# A nanobody against an anti-sigma factor antagonist

The target is an anti-sigma factor antagonist from Micromonosporaceae.

Target sequence: MDNAPAAQGRPRLRIAVEKVGPDEVTVSVRGELDLATADQLRSAISALLNRGAVTCIGLDLRGLDFIDSTGIGTLVVAQRICQQVGVKLRLTAVNAFAARILGVVGVDDSLGLPPAHPDTVDLVGVD

Starting nanobody, numbered sequentially: QVQLVESGGGLVQPGRSLRLSCAASGYSLTILLMAWYRQAPGKQRELVASIVSPRYIKYADSVKGRFTISRDNGKNTVYLQMNSLKPEDTAVYYCNVDLPLYWGQGTQVTVSS

A model of the two together, with the target as the first chain:
Amino acid sequence: MDNAPAAQGRPRLRIAVEKVGPDEVTVSVRGELDLATADQLRSAISALLNRGAVTCIGLDLRGLDFIDSTGIGTLVVAQRICQQVGVKLRLTAVNAFAARILGVVGVDDSLGLPPAHPDTVDLVGVD
Amino acid sequence: QVQLVESGGGLVQPGRSLRLSCAASGYSLTILLMAWYRQAPGKQRELVASIVSPRYIKYADSVKGRFTISRDNGKNTVYLQMNSLKPEDTAVYYCNVDLPLYWGQGTQVTVSS
């Protein structure tokens, strides 16, 4: 399954933006956040901040399958910049994989990592 | 690698104006925030102004109402219009992008009679 033949057209990163309040949006990140895809997330956040009227951006990482140092750096930069301009950037949902990675690198506190729910499926253990 | 080139500094009398500019290059990702910092001799480097967009701008209290930050989408260039300059504004001015991990040489602003 993971050795797909030369077929393409499946995006490695999918970002969805949903308005959840008058000044609040949720950005859902699914797939792989790495050197090749990180600018998609930065561009999405840039577009939100350019529109104005946003005071809270929630990140939903339940669909995150992979993240590297560039992806982690993107999250850190986005949080610090939002904080500097008075926009709250926080994690609204994570899977067990994302929670572990972000906790290991020490960025969970700055992003407001929600606690892992006991009933959450452990994506690392589903093989 | 990121390169930051500041320009527009000089020696001016109190009450006059200067316009600084800074181009950032070597940065392949979308720049979210651009900023100006300054450092006077013997003092810590401090944030002067930062901009994400015209609706998300922050100024240090000491420059509010006198300085205006702006940026040029697509050129990765940030500007600082400094009006009503005071001797206390004398410093080396530095620009930066996103996180201040790298510093250029800066541009000297001297406000003196």
């Amino acid at each position: 399954m993971d050795n797909a033949p030369a077929a393409q057209g499946r995006p490695r990163l999918r970002i969805a933006v949903e308005k959840v309040g008058p000044d609040e949006v949720t950005v859902s990140v699914r797939g792989e956040l790495d050197l090749a895809t990180a600018d998609q997330l930065r561009s999405a956040i840039s577009a939100l901040l350019n529109r104005g009227a946003v005071t809270c951006i929630g990140l939903d990482l339940r669909g995150l399958d992979f993240i590297d140092s560039t992806g982690i750096g993107t999250l850190v930069v986005a949080q610090r910049i939002c904080q500097q301009v008075g926009v709250k950037l926080r994690l609204t949902a994570v899977n067990a994989f994302a929670a572990r990675i972000l906790g290991v690198v020490g960025v969970d506190d700055s992003l407001g990592l929600p606690p892992a729910h006991p009933d959450t499926v452990d994506l690392v253990g589903v093989d | 690698q990121v390169q930051l080139v500041e320009s527009g500094g000089g020696l001016v009398q109190p009450g006059r104006s200067l316009r600084l500019s800074c181009a950032a290059s070597g940065y392949s990702l979308t720049i979210l925030l651009m900023a100006w910092y300054r450092q006077a001799p013997g003092k810590q480097r401090e944030l002067v102004a930062s901009i994400v967009s015209p609706r998300y701008i922050k100024y240090a209290d000491s420059v509010k109402g006198r300085f205006t930050i702006s940026r040029d989408n697509g050129k990765n260039t940030v500007y600082l219009q400094m009006n009503s300059l005071k001797p206390e504004d004398t410093a080396v001015y530095y620009c930066n992008v996103d996180l201040p991990l790298y510093w250029g040489q800066g541009t000297q602003v001297t406000v003196s009679s």

Every structure and binding outcome here is a computed prediction, and nothing has been measured.

## Design 1: L29F

The binder's Leu29, in CDR1, rests against the target's Asp39 and Arg42. When it is modified through L29F, predicted affinity holds steady. The ring keeps those partners and reaches target Thr70, to no evident advantage. The starting sequence remains the baseline.

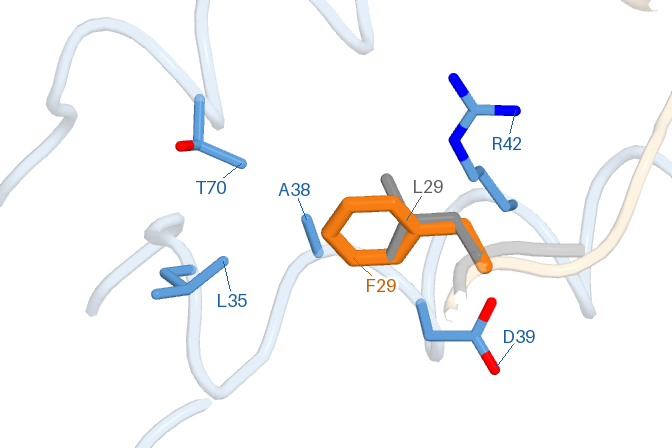
L29F near target Asp39, Arg42 and Thr70, with the old side chain gray, the new one orange and target residues blue. Each close-up shows one of several predicted models, with close polar atoms joined by dashes; some don't hold up in repeat predictions, and the text doesn't count them.

## Design 2: S53A/P54E/Y56R

In CDR2, Ser53 hydrogen-bonds to the backbone of target Leu49, and Pro54 has no steady partner. Tyr56 lies against the target's Leu49, Gly52, Val85 and Val87 and bonds to its Val54 backbone.

If S53A/P54E/Y56R is applied, predicted binding goes up, and this becomes the baseline. Ala53 packs against target Leu49, the Glu54 backbone bonds to target Asn50, and Arg56 bonds to the backbone of target Leu49 and Val54. Arginine's hydrogen-bond donors plausibly suit exposed carbonyls, though no mutation can be credited alone.

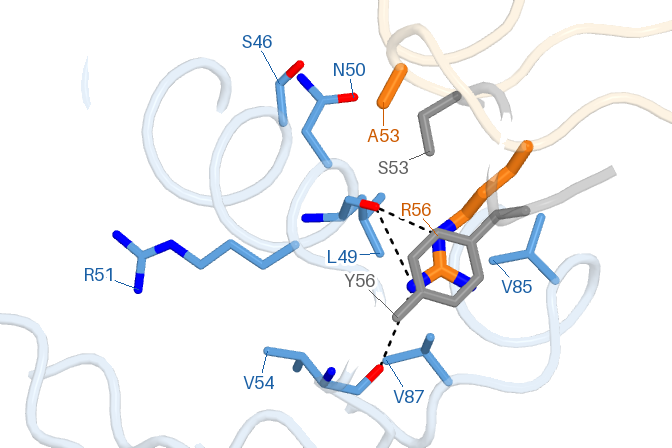
Y56R and S53A near target Leu49, Asn50, Val54 and Val85.

## Design 3: Y27K

Tyr27 in CDR1 hydrogen-bonds to target Arg42. The thing to know about Y27K is that it leaves the predicted interaction about the same. Lysine only grazes target Leu35, and the binder's Leu29 loses its packing, so these contacts appear dispensable here. The baseline stays.

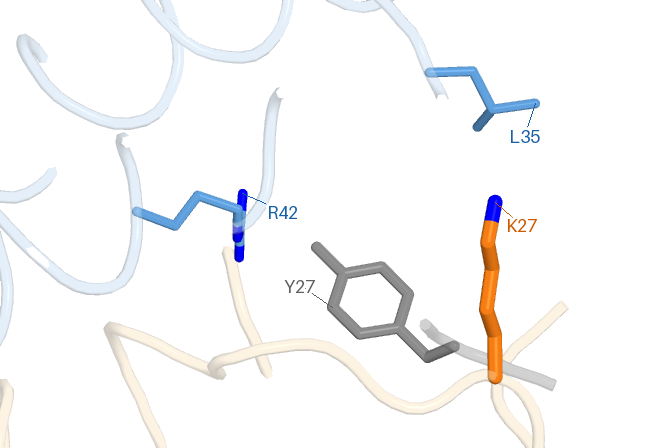
Y27K with target Leu35 and Arg42.

## Design 4: L33S/V52W

Leu33 in CDR1 touches target Ile81, while Val52 in CDR2 now touches target Ile81 and Val85. The expected effect of L33S/V52W on affinity is strongly detrimental, and the pair is dropped. No reliable complex emerges. Serine may strip hydrophobic cover from Ile81, tryptophan may crowd it, or both.

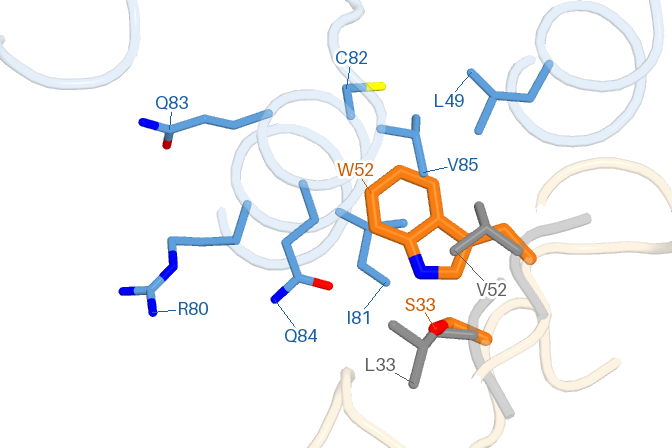
V52W and L33S laid onto the earlier pose, near target Leu49, Ile81 and Val85.

## Design 5: T30D/L33Y/L99D

Thr30 in CDR1 hydrogen-bonds with target Asp39, Arg42 and Ser43. Leu33 meets target Ile81, and Leu99 in CDR3 brushes target Val77 and Arg80. Against the baseline, T30D/L33Y/L99D is predicted to make a far poorer binder and is discarded. Its placement is uncertain. Repulsion between Asp30 and target Asp39 is one possible cause among the three changes.

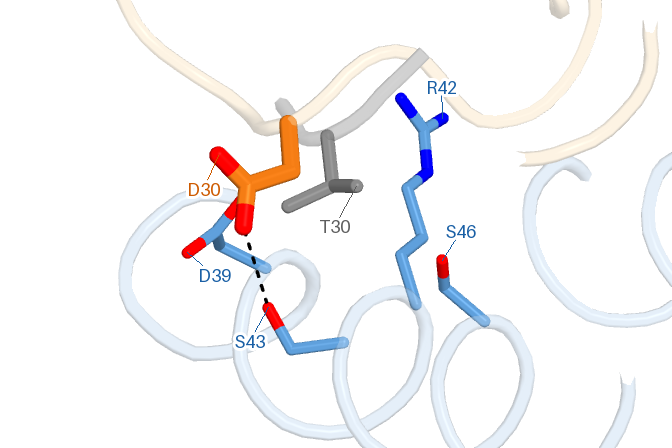
T30D with target Asp39, Arg42, Ser43 and Ser46.

## Design 6: P100G

Pro100 in CDR3 makes no lasting contact with the target. With the binder modified through P100G, predicted affinity rises, giving a new baseline. Glycine has no steady partner either, but neighboring Leu99 now reaches target Ile81. Removing proline's backbone constraint probably lets the loop settle more favorably.

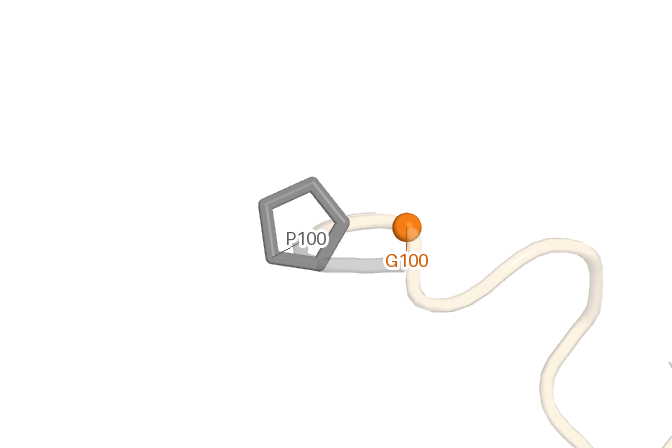
P100G, with no target residue close enough to be drawn.

## Design 7: L99W

The binder's Leu99 now lies against target Arg80 and Ile81. If L99W is applied, binding is expected to fall sharply, so leucine stays. No dependable pose is found, and the indole may be too large for this spot on the helix.

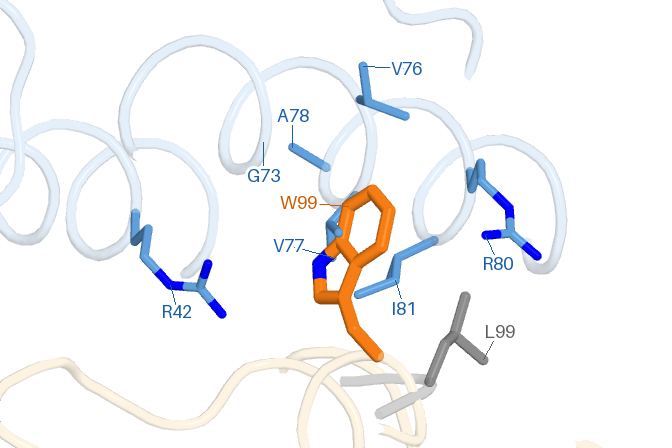
L99W laid onto the earlier pose, near target Val77, Arg80 and Ile81.

## Design 8: V52I

The binder's Val52 sits against target Ile81 and Val85. Notably, V52I greatly weakens the modelled interaction and is not kept. Isoleucine retains both partners, but Ala53 loses target Leu49 and Arg56 loses its bond to target Val54. Even one added carbon seems to displace CDR2, consistent with crowding by tryptophan earlier.

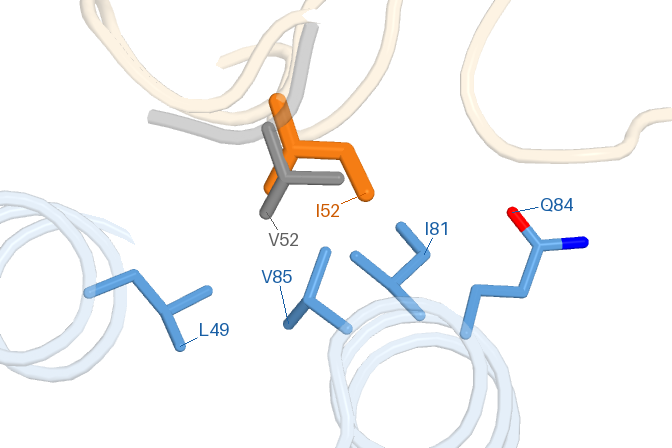
V52I with target Leu49, Ile81, Gln84 and Val85.

## Design 9: L32D

Leu32 in CDR1 nestles among target Ser46, Ala78 and Ile81. The predicted effect of L32D is severely detrimental, and the baseline stands. No convincing complex forms, probably because a carboxylate is costly to bury in this largely nonpolar site and cannot replace leucine's packing.

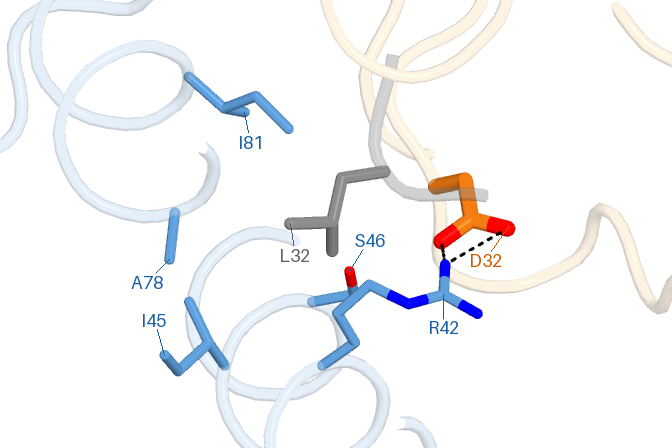
L32D near target Ser46, Ala78 and Ile81.

## Design 10: L32P

The same leucine, lying between target Ser46, Ala78 and Ile81, is changed to proline. Against the baseline, L32P is predicted to give a much poorer binder and is set aside. The pose is again unresolved. Proline is nonpolar but short and restricts the backbone, so both substitutions suggest a need for leucine's hydrophobic reach.

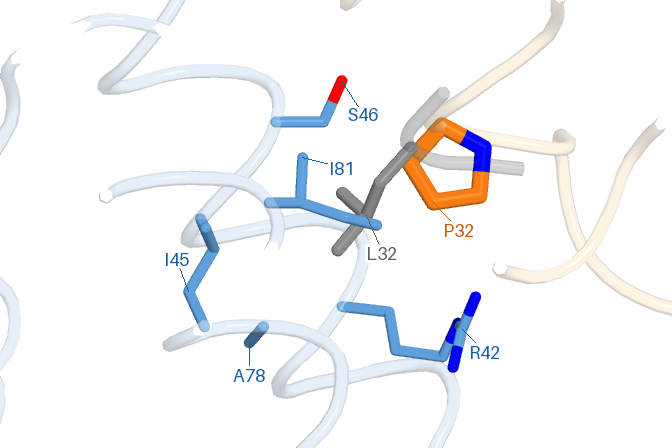
L32P laid onto the earlier pose, near target Ser46, Ala78 and Ile81.

## Design 11: L29Y/I31V

Leu29 contacts target Asp39 and Arg42, while nearby Ile31 has no consistent partner. Through L29Y/I31V the binder changes, but its predicted affinity holds level. Tyrosine keeps leucine's partners and valine only skims target Arg42, apparently adding little. The baseline is unchanged.

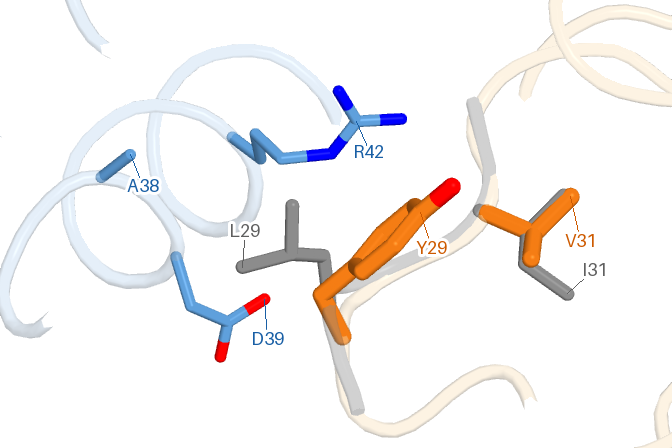
L29Y and I31V with target Ala38, Asp39 and Arg42.

## Design 12: L29F/L33M

Leu29 still rests on target Asp39 and Arg42, and Leu33 on target Ile81. If L29F/L33M is applied, predicted binding goes up, and both mutations enter the baseline. Phe29 spreads across target Leu35, Ala38, Asp39, Arg42 and Thr70, while flexible Met33 keeps Ile81. The wider packing may help, but L29F alone was neutral in the starting sequence. The gain could reflect methionine, the pairing or the intervening mutations.

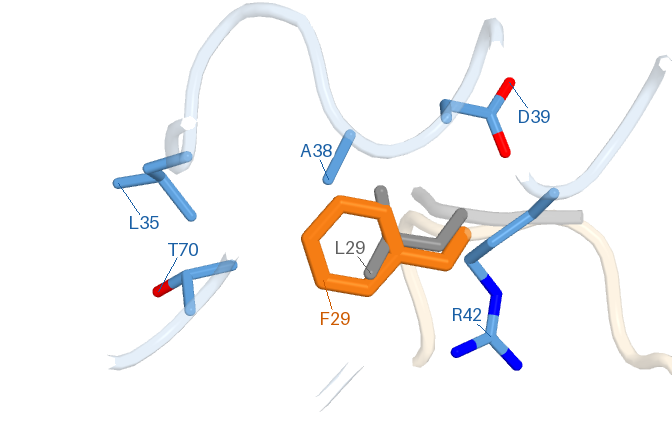
L29F with target Leu35, Ala38, Asp39, Arg42 and Thr70.

## Design 13: T30I/R55F/D98S

Thr30 bonds to target Asp39, Arg42 and Ser43, and Arg55 in CDR2 leans on target Asn50. Asp98 in CDR3 forms a salt bridge with target Arg42 and touches Ile81. The thing to know about T30I/R55F/D98S is that it drastically weakens the predicted interaction, so it is dropped. No trustworthy pose results. Losing threonine's hydroxyl and aspartate's charge could explain this, although R55F may contribute.

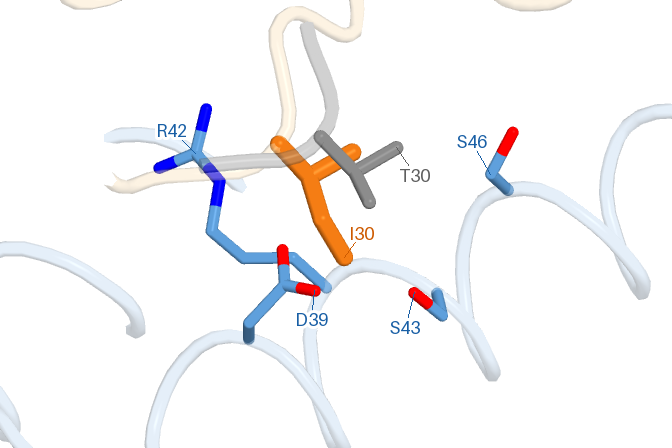
T30I laid onto the earlier pose, near target Asp39, Arg42 and Ser43.

## Design 14: Y27F/F29H/L32P

Tyr27 bonds to target Arg42, Phe29 covers the patch around target Leu35 and Ala38, and Leu32 meets target Ser46, Ala78 and Ile81. The expected effect of Y27F/F29H/L32P is heavily detrimental, and the baseline is retained. The binder cannot be placed with confidence. L32P did this alone, so little can be inferred about the other mutations.

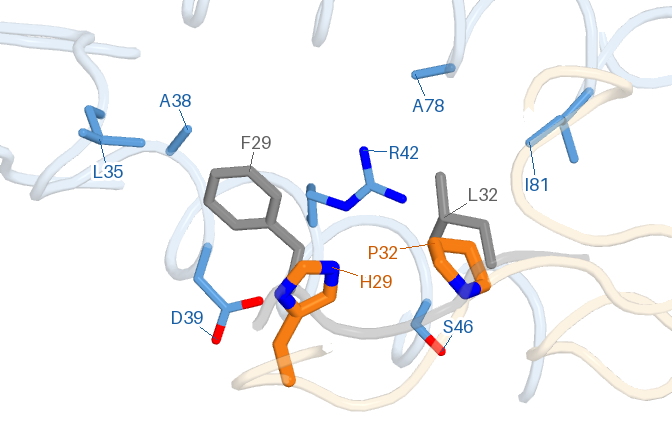
F29H and L32P laid onto the earlier pose, near target Leu35, Arg42, Ala78 and Ile81.

## Design 15: V52I/A53F/R56I

Val52 touches target Ile81 and Val85, Ala53 touches target Ser46 and Leu49, and Arg56 bonds to the backbone of target Leu49 and Val54. Against the baseline, V52I/A53F/R56I is predicted to leave a far poorer binder and is not adopted. Ile52 shifts to target Leu49, Phe53 moves to target Asn50, and Ile56 has no steady partner. Arg55 picks up backbone hydrogen bonds, but CDR1 loses some packing. The whole fit appears disturbed, and V52I may be enough to explain the loss.

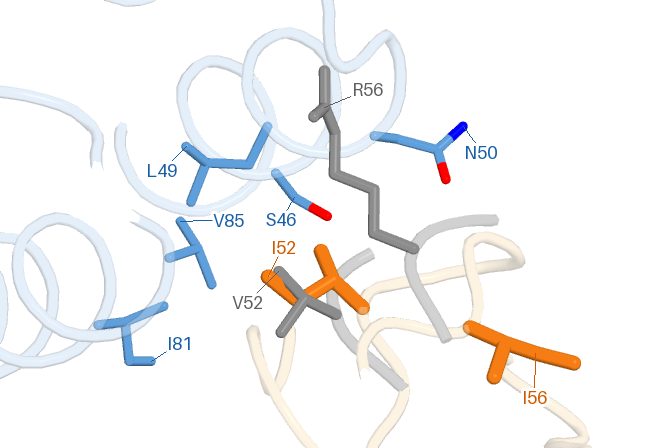
R56I and V52I near target Leu49, Ile81 and Val85, with the old binder laid onto the new pose.

## Design 16: L99I

Leu99 packs against target Arg80 and Ile81. When the binder is modified through L99I, predicted affinity falls, so leucine remains. Isoleucine has the same partners, and the contacts do not explain the decline. Branching nearer the backbone may suit the loop less well.

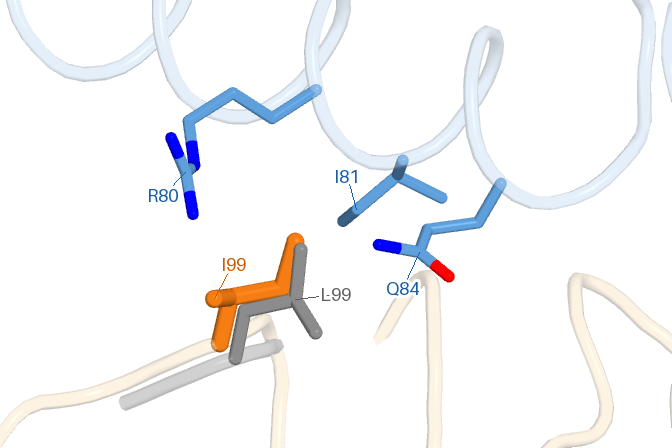
L99I with target Arg80, Ile81 and Gln84.

## Design 17: T30E/D98G

Thr30 hydrogen-bonds to target Asp39, Arg42 and Ser43, while Asp98 pairs with that same arginine. If T30E/D98G is applied, binding is expected to drop steeply, and the baseline stays. Glu30 ends up against target Val77, Gly98 has no stable contact, and Phe29 loses target Leu35, Ala38 and Thr70. Removing these polar anchors together probably lets CDR1 slip.

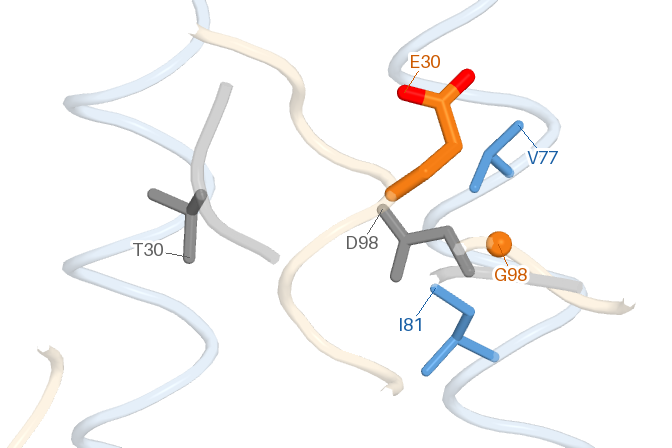
T30E and D98G near target Val77 and Ile81, with the old binder laid onto the new pose.

## The resulting binder

Design 12 is the best overall, carrying L29F/L33M/S53A/P54E/Y56R/P100G. It is predicted to bind far better than the starting nanobody, with a confidently modelled interface.

Final sequence: QVQLVESGGGLVQPGRSLRLSCAASGYSFTILMMAWYRQAPGKQRELVASIVAERRIKYADSVKGRFTISRDNGKNTVYLQMNSLKPEDTAVYYCNVDLGLYWGQGTQVTVSS

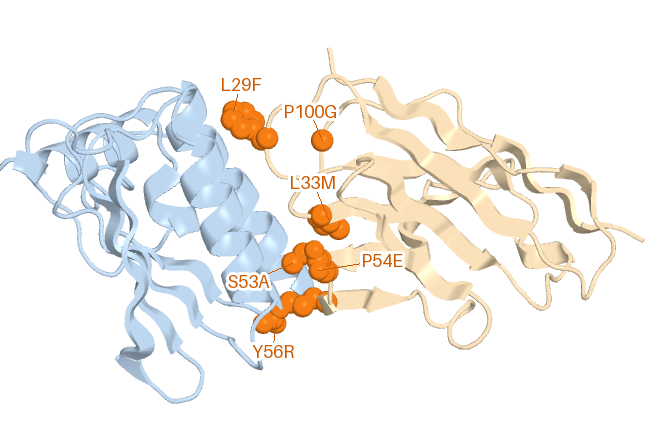
The final complex, with the target pale blue, the binder pale orange and side chains that differ from the start as orange spheres.

## What this target wants from a binder

The predictions favor closely fitted aliphatic side chains around the target's Ile81: leucine at binder positions 32 and 99, valine at 52, and methionine or leucine at 33. Shape appears to matter, since even isoleucine is disfavored at 52 and 99.

Around the target's Asp39, Arg42 and Ser43, they favor keeping the binder's hydrogen-bonding Thr30 and acidic Asp98, although neither was changed alone. Binder positions 27 and 29 are more tolerant, with Phe29 favored alongside Met33.

Near the target's Leu49 and Asn50, the preferred CDR2 combines a small Ala53 with Glu54 and an Arg56 that bonds to the target backbone. Glycine is favored at binder position 100, probably for the freedom it gives CDR3.

The predictions argue against aspartate or proline at binder position 32, added bulk at 52 or 99, and replacing the polar residues at 30 and 98 together.